The binder, a nanobody, covers a patch of the thioredoxin-like protein YtpP from Candidatus Izimaplasma where two helices lie beside a pair of strands and the turn joining them. The patch has aromatic and aliphatic side chains in the middle and charged ones around the rim.

Target: MNLKKLKNLKEFYDVVETEEKVVIYFSTTFCPDCVILNPYLRVLEKDFRDYNFYGCNRDRFIDLAKHLEIYGVPSFLVFEKGEETGRLVNKLRKSYIEVKTFIDSTITK

Starting nanobody: QVQLVESGGGLVQAGGSLRLSCAVSGRGFSVFSVGWFRQAPGKEREFVAGIIPVDGRTYVADSAKGRFTISRDNAKNSVYLQMDSLKPEDTALYYCAASVLFAGRLGPNEGKYKYWGQGTQVTVSS

Modelled complex:
Amino acid sequence: MNLKKLKNLKEFYDVVETEEKVVIYFSTTFCPDCVILNPYLRVLEKDFRDYNFYGCNRDRFIDLAKHLEIYGVPSFLVFEKGEETGRLVNKLRKSYIEVKTFIDSTITK
Amino acid sequence: QVQLVESGGGLVQAGGSLRLSCAVSGRGFSVFSVGWFRQAPGKEREFVAGIIPVDGRTYVADSAKGRFTISRDNAKNSVYLQMDSLKPEDTALYYCAASVLFAGRLGPNEGKYKYWGQGTQVTVSS
Repeated sequence: MNLKKLKNLKEFYDVVETEEKVVIYFSTTFCPDCVILNPYLRVLEKDFRDYNFYGCNRDRFIDLAKHLEIYGVPSFLVFEKGEETGRLVNKLRKSYIEVKTFIDSTITK
Repeated sequence: QVQLVESGGGLVQAGGSLRLSCAVSGRGFSVFSVGWFRQAPGKEREFVAGIIPVDGRTYVADSAKGRFTISRDNAKNSVYLQMDSLKPEDTALYYCAASVLFAGRLGPNEGKYKYWGQGTQVTVSS
């Protein structure tokens, strides 16, 4: 995975609060479904050039993820100007098309 | 399981001071932003002040600026609202609320707060 990774809680808050369009990708260290999706993350970045994509390791951010209700990975949260505009959260494997369709659905609403 | 319990409310004369406390139980206090809201009889609930879990950044509503100070004690899992120069219009039920996310600055958007206390009454007599 070549996404920028969030290093700590301060960076998470700074990114979500100050950037206009953000996608947060949640994964874990041992996540086969995340490995399958990883090659497509760069394609998704190009599909959504206005959005800044960040990786968040749920194991390193366990309290944050718990209270955000990120109960499965791979999962995605979308923010605009600090507001969550959508979430795709479950433990199921996700295809590139599923993720692209989800993010598209958050943009015009 | 997260619970928020307010305390410190009471009756005070105009010009006086009160300190409200919000004790947060449960795991994860270190990731919570905490806001104080108040609701006077017959009015909508309004934002008073908020504090984020990192760097100590705070936000105070215009109606309370210069009079109220919000602070955070991570060792005690508590957030405090120091209210000085109290006025009769500050009379309200004061709630604390917690969220891991908010539209920067903890803003007046109460819909972004996931956990709420039951409130503590503040009454300011003239």

Numbering is sequential along each chain, with no antibody scheme. All structures and outcomes here are computed, and none has been confirmed by experiment.

At the start, the binder's CDR1 lies against target L9, D63, L64 and H67, and CDR2 covers L9, K10 and Y13. CDR3 reaches across target F12, L68 and F79, with lysines pairing with E69 and E83.

## Mutant 1

G28I+P53R+G104N alters all three binder loops. G28 grazes target D63 and H67, P53 rests on L9 and Y13, and G104 brushes E17. Versus the starting design, the mutant is predicted to bind far worse. It has no reliable placement on the target. Each substitution adds bulk, so crowding is plausible, but none can be singled out.

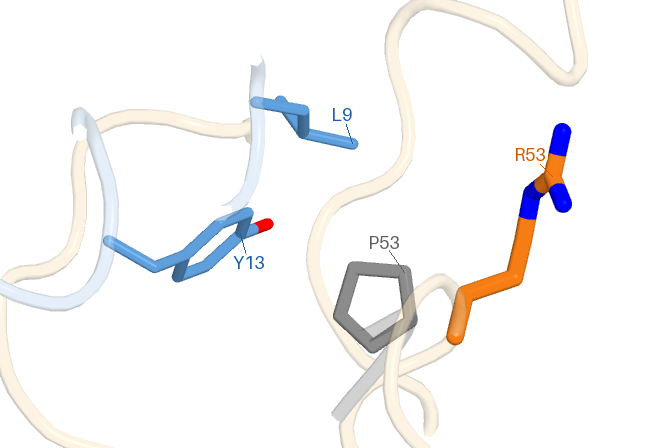
P53R laid onto the earlier pose by target L9 and Y13, with the old side chain gray, the new one orange and target residues blue. Only one of the repeated predictions is pictured each time, with dashes for its possible hydrogen bonds; only those that persist from model to model count as bonds in the text.

## Mutant 2

V31Y replaces a CDR1 valine that sits against target L9, D63 and L64 and hydrogen-bonds to Y13 through the backbone. The result is a large loss of predicted affinity, with no dependable pose. The space between the helices probably cannot hold a tyrosine ring.

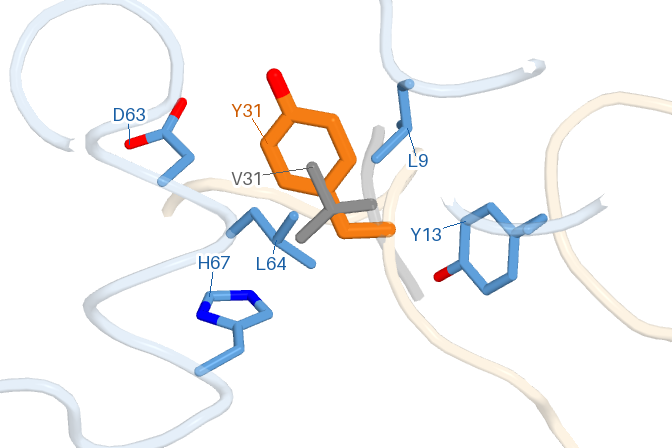
V31Y among target L9, Y13, D63, L64 and H67.

## Mutant 3

A103S+L106S+G107L changes CDR3 residues that have no steady hold on the target. This binder is predicted to outbind the starting design by a wide margin, and all three substitutions are carried forward.

S103 now lies against target G82 and S106 hydrogen-bonds to E83, while L107 makes no lasting contact. Binder F102 takes over target F12 and L68 from L101, I52 meets Y13, and V100 loses its backbone bond to Y13. The gain may come from this reseating of the loop as much as from the serines' own contacts.

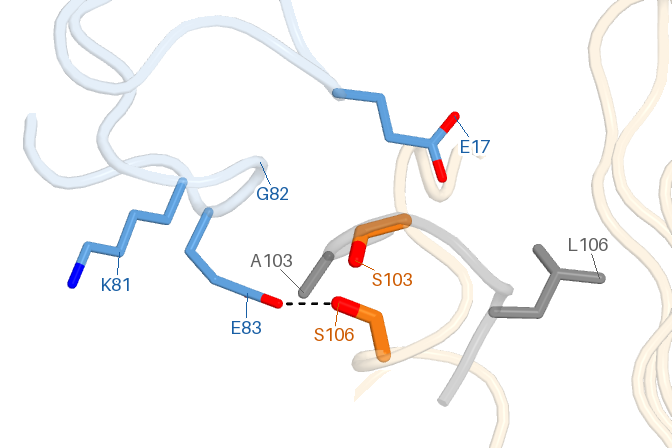
A103S and L106S near target E17, K81, G82 and E83.

## Mutant 4

S106N replaces the serine bonded to target E83. Versus the best design so far, it is predicted to bind about equally well, and serine stays. Asparagine keeps the hydrogen bond, though binder V100 slips off target H67. Either small polar donor seems to serve.

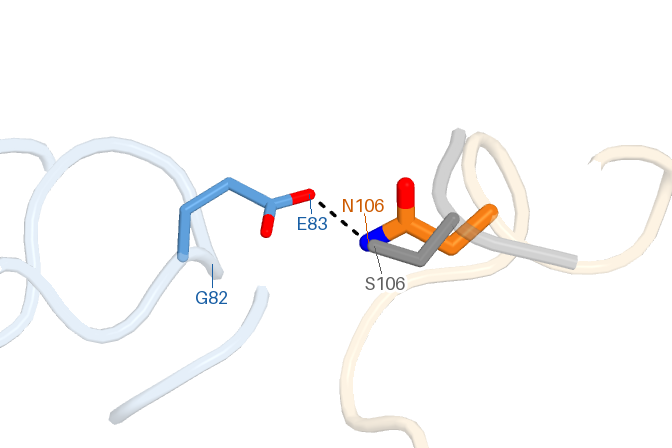
S106N beside target G82 and E83.

## Mutant 5

In S30T+F32Y+S106G, binder S30 skims target L9, F32 leans on H67 and S106 bonds to E83. Predicted affinity falls sharply. T30 still only skims L9, and Y32 adds a hydrogen bond to H67, but G106 lets go of E83. Binder V100 also leaves target H67 and L68, and I52 leaves Y13. These losses plausibly outweigh the new bond.

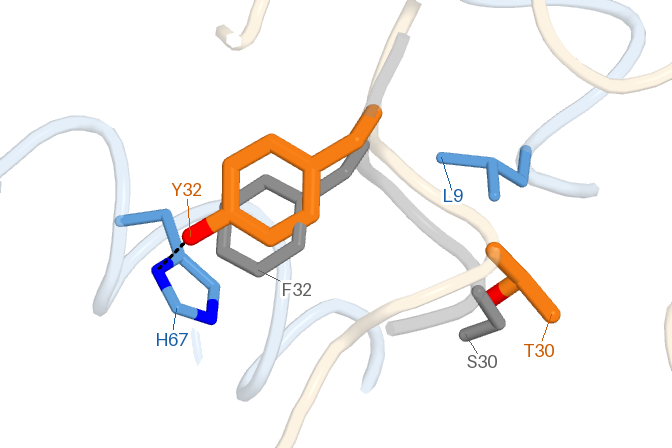
F32Y and S30T with target L9 and H67.

## Mutant 6

F32Y+P53I+R57N changes the binder's ring on target H67, its proline on Y13, and the arginine that forms salt bridges with D14 and E17. The mutant is predicted to underperform the best design so far badly, and no convincing complex emerges. Asparagine cannot supply those salt bridges, and the larger residues at 32 and 53 may crowd the helices.

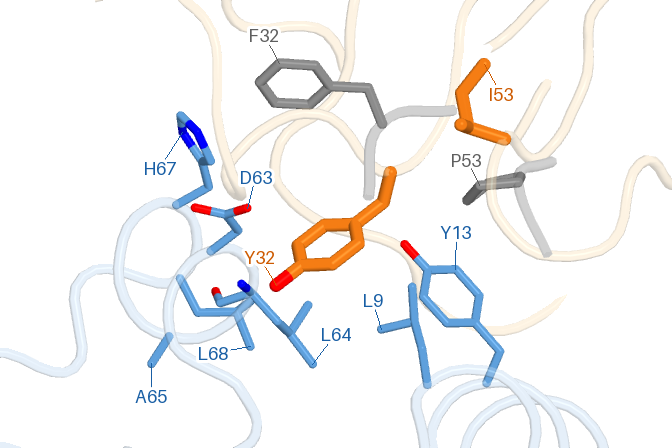
F32Y and P53I laid onto the earlier pose, near target L9, Y13, H67 and L68.

## Mutant 7

In R27L+V31I+Y115F, binder R27 has a salt bridge to target D63 and a backbone bond to H67, V31 sits between the helices, and Y115 just reaches H67. Versus the best design so far, predicted binding is far worse, and the pose is uncertain. Leucine gives up the charge pairing and isoleucine may overfill the valine's site, though their effects cannot be separated.

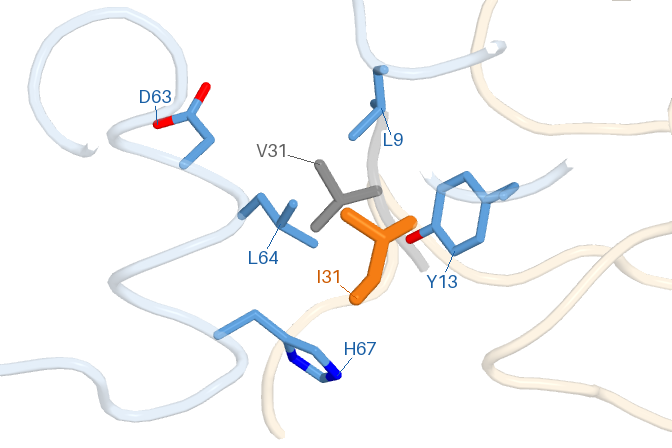
V31I among target L9, Y13, D63, L64 and H67.

## Mutant 8

Y115W enlarges the CDR3 residue that lightly touches target H67. It brings a loss of predicted affinity. Tryptophan makes no closer contact, and binder V100 loses H67, so the bigger ring may disturb its neighbours for no return.

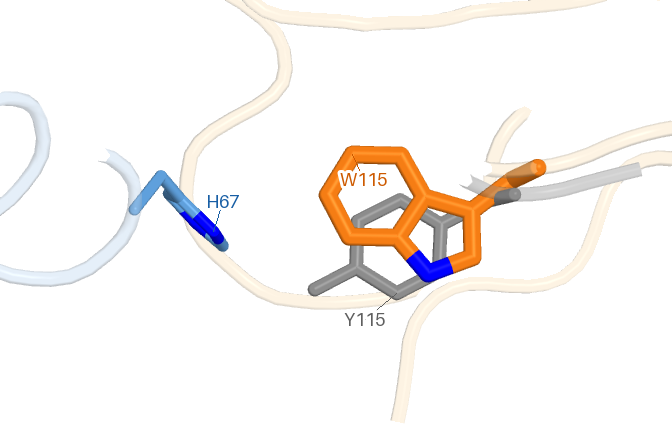
Y115W beside target H67.

## Mutant 9

S30D+F32L+P53A changes binder residues that skim target L9, lean on H67 and rest on Y13, respectively. This binder is predicted to outbind the best design so far and takes its place.

L32 and A53 keep their partners with smaller side chains. Binder V31 trades target D63 for H67, Y115 now packs against H67 and hydrogen-bonds to it, and I52 leaves Y13. Less bulk may let the loops settle around the histidine. D30 lands near the like-charged D63, so it may simply be a passenger.

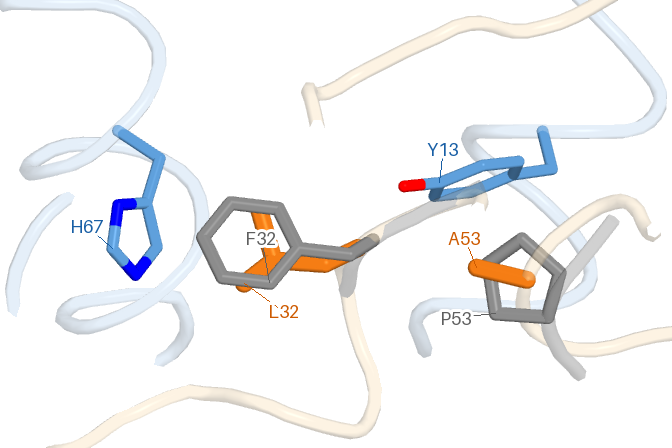
F32L and P53A against target H67 and Y13.

## Mutant 10

D55S removes a CDR2 carboxylate close to target D14 and E17. Versus the best design so far, it is predicted to bind better, and it is kept. Serine makes no steady contact, so relief of charge repulsion is the likely explanation.

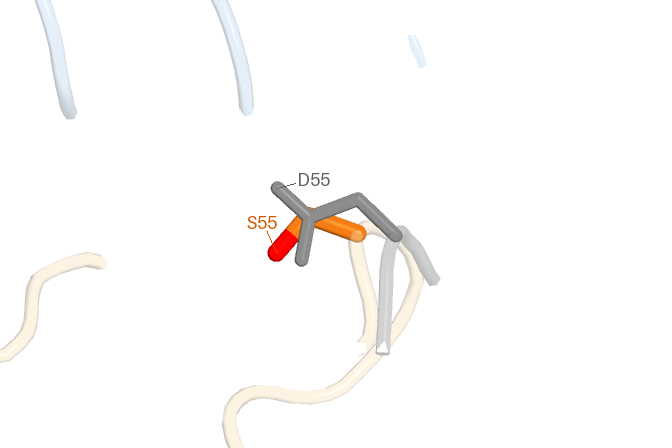
D55S, with no target residue close enough to be drawn.

## Mutant 11

In V54E+R57H+K112Y, binder V54 covers target L9, K10 and Y13, while R57 and K112 form salt bridges with E17 and E83. Predicted affinity drops. E54 keeps the valine's neighbours, H57 offers E17 only a hydrogen bond, and Y112 hardly reaches E83. Losing positive charges while adding a negative one probably suits this acidic rim poorly.

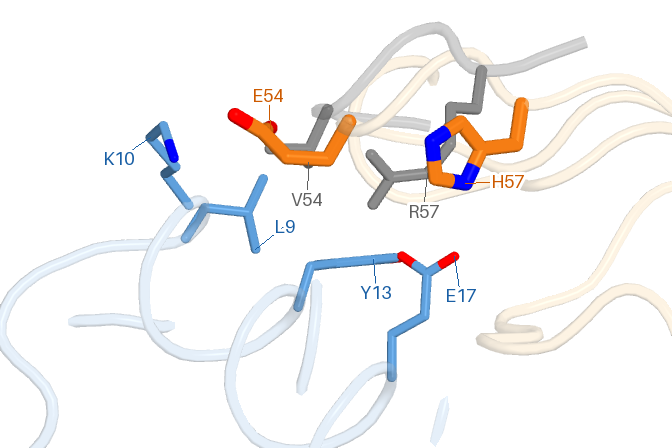
V54E and R57H with target L9, K10, Y13 and E17.

## Mutant 12

In G28T+F102L+Y115L, binder G28 grazes target D63 and H67, F102 nestles among F12, Y13, V16, L68 and F79, and Y115 holds H67. The mutant is predicted to fall far short of the best design so far.

T28 gains contact with D63 and a hydrogen bond to H67, but binder R27 loses its own bond there and L115 scarcely reaches the histidine. L102 leaves the hydrophobic pocket, and binder L101 moves onto target F12, Y13 and L68. It is apparently a poor stand-in for the ring.

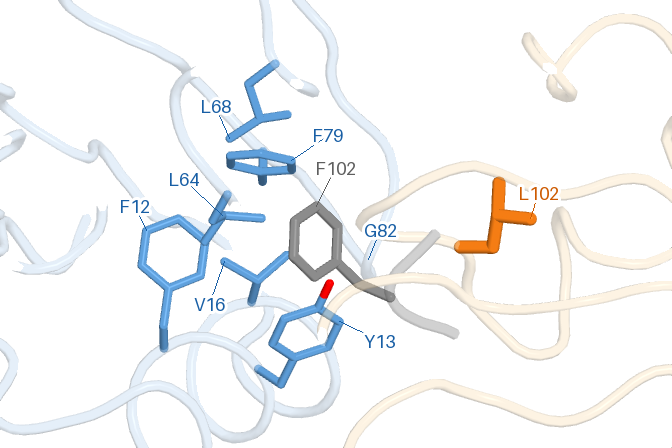
F102L at the pocket lined by target F12, Y13, V16, L68 and F79.

## Mutant 13

G28A+S103D+R105K changes the same glycine, the serine on target G82, and an arginine that brushes K81 and E83. Versus the best design so far, it is predicted to bind far worse. A28 touches D63, D103 stays on G82, and K105 loses contact. The contacts explain little, though a carboxylate near target E17 and E83 could be repelled.

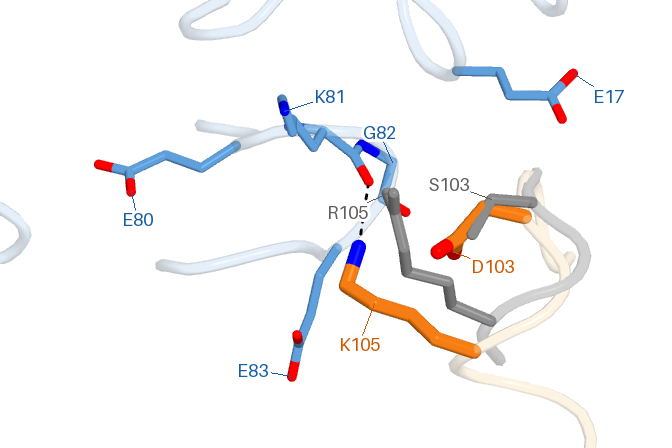
S103D and R105K near target E17, K81, G82 and E83.

## Mutant 14

G28L+V31N+V54E replaces that glycine and the valines lying on target L9, L64 and H67 (V31) and on L9, K10 and Y13 (V54). The predicted loss of affinity is large. L28 presses on D63 and H67, and binder R27 again loses its backbone bond. E54 keeps its neighbours. N31 retains Y13 and H67 but abandons the leucines, as might be expected of a polar amide in a greasy site.

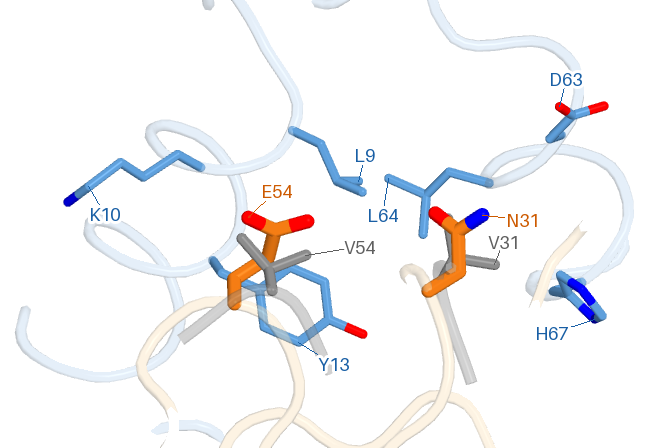
V31N and V54E with target L9, K10, Y13, L64 and H67.

## Mutant 15

I52T changes a CDR2 residue that by now has no steady target contact. This binder is predicted to roughly match the best design so far, which retains isoleucine. Threonine makes no lasting contact either, so the position seems to matter little to the interface.

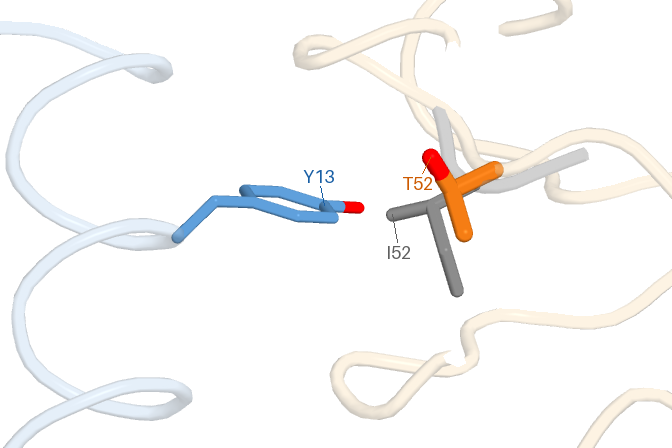
I52T near target Y13.

## Mutant 16

A53Y replaces the alanine resting on target Y13. Versus the best design so far, it is predicted to bind far worse. The new tyrosine has no stable contact, and binder V31 regains target D63. Together with the arginine and isoleucine mutants, this suggests little room at position 53.

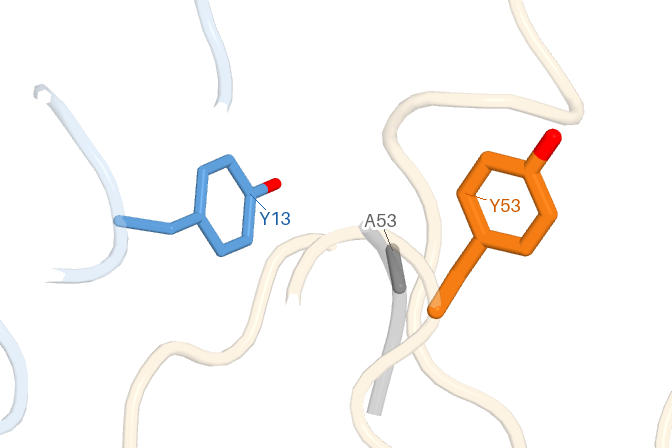
A53Y beside target Y13.

## Mutant 17

F102S+R105G+Y115T removes the binder's ring in the pocket, the arginine near target K81 and E83, and the tyrosine on H67. Predicted affinity falls steeply. S102 touches Y13, V16 and E17 and bonds to the G82 backbone, but misses F12, L68 and F79. G105 and T115 lose contact. A surface hydrogen bond probably cannot repay the lost aromatic packing.

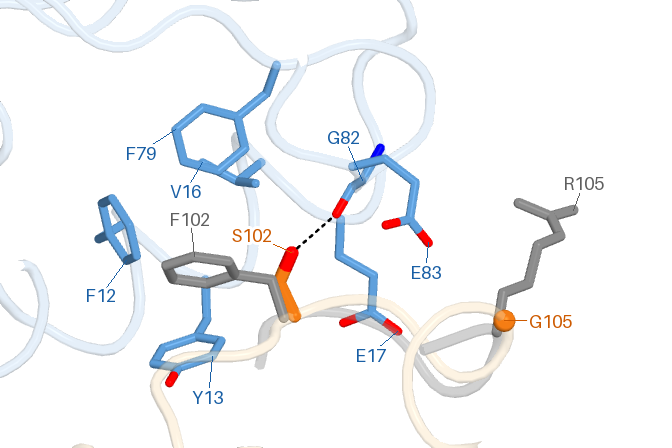
F102S and R105G with target F12, Y13, V16, E17, F79 and G82.

## Mutant 18

R27Y+V100F+F102N changes the arginine paired with target D63, the valine on L64, H67 and L68, and the pocket phenylalanine. The mutant is predicted to underperform the best design so far by a long way, and its placement is unreliable. Lost charge pairing, crowding at 100 and a polar group at the pocket could each contribute.

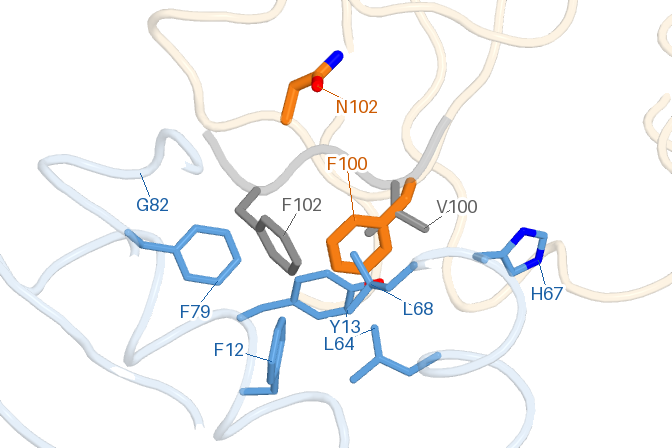
F102N and V100F with target F12, Y13, L64, H67, L68 and F79.

## Mutant 19

In D30S+S103R+R105Y, binder D30 sits near target D63, S103 lies on G82, and R105 brushes K81 and E83. Versus the best design so far, predicted binding is worse. S30 escapes the like charge, R103 bonds to the backbones of E17 and K81, and Y105 bonds to the K81 backbone and lies against E83. These contacts look favorable and do not explain the loss.

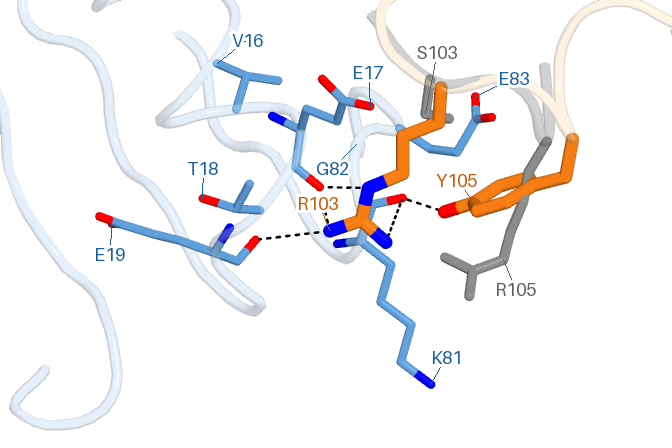
S103R and R105Y near target E17, K81, G82 and E83.

## What this surface asks of a binder

The best design overall is mutant 10, which carries S30D+F32L+P53A+D55S+A103S+L106S+G107L. Its modelled interface is confident, and it is predicted to bind far better than the start.

Final nanobody: QVQLVESGGGLVQAGGSLRLSCAVSGRGFDVLSVGWFRQAPGKEREFVAGIIAVSGRTYVADSAKGRFTISRDNAKNSVYLQMDSLKPEDTALYYCAASVLFSGRSLPNEGKYKYWGQGTQVTVSS

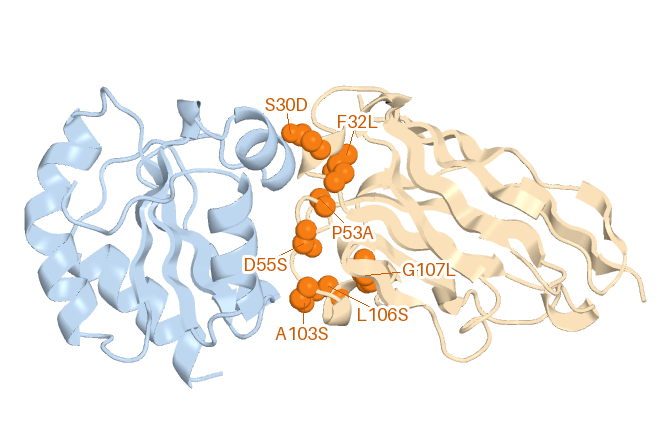
The whole final complex, target pale blue and binder pale orange, with side chains that differ from the start as orange spheres.

The predictions favor a hydrophobic centre, with binder F102 in the pocket of target F12, Y13, V16, L68 and F79. Around it they favor compact nonpolar residues at binder 31, 32, 53, 54 and 100, and tyrosine at 115 against target H67. At the rim, binder R27, R57, K112 and K114 pair with target D63, E17, E83 and E69, while a serine at 103 rests on G82 and a small donor at 106 bonds to E83.

They disfavor large rings at binder 31, 53 and 115 beyond what is already there, and a negative charge at 55. Replacing G28 or F102, or giving up the rim's salt bridges, also fares badly, though only combined mutants test these. Extra hydrogen bonds alone do not ensure better predicted binding, and the closest fit on this surface seems to come from modest side chains around a well-seated phenylalanine.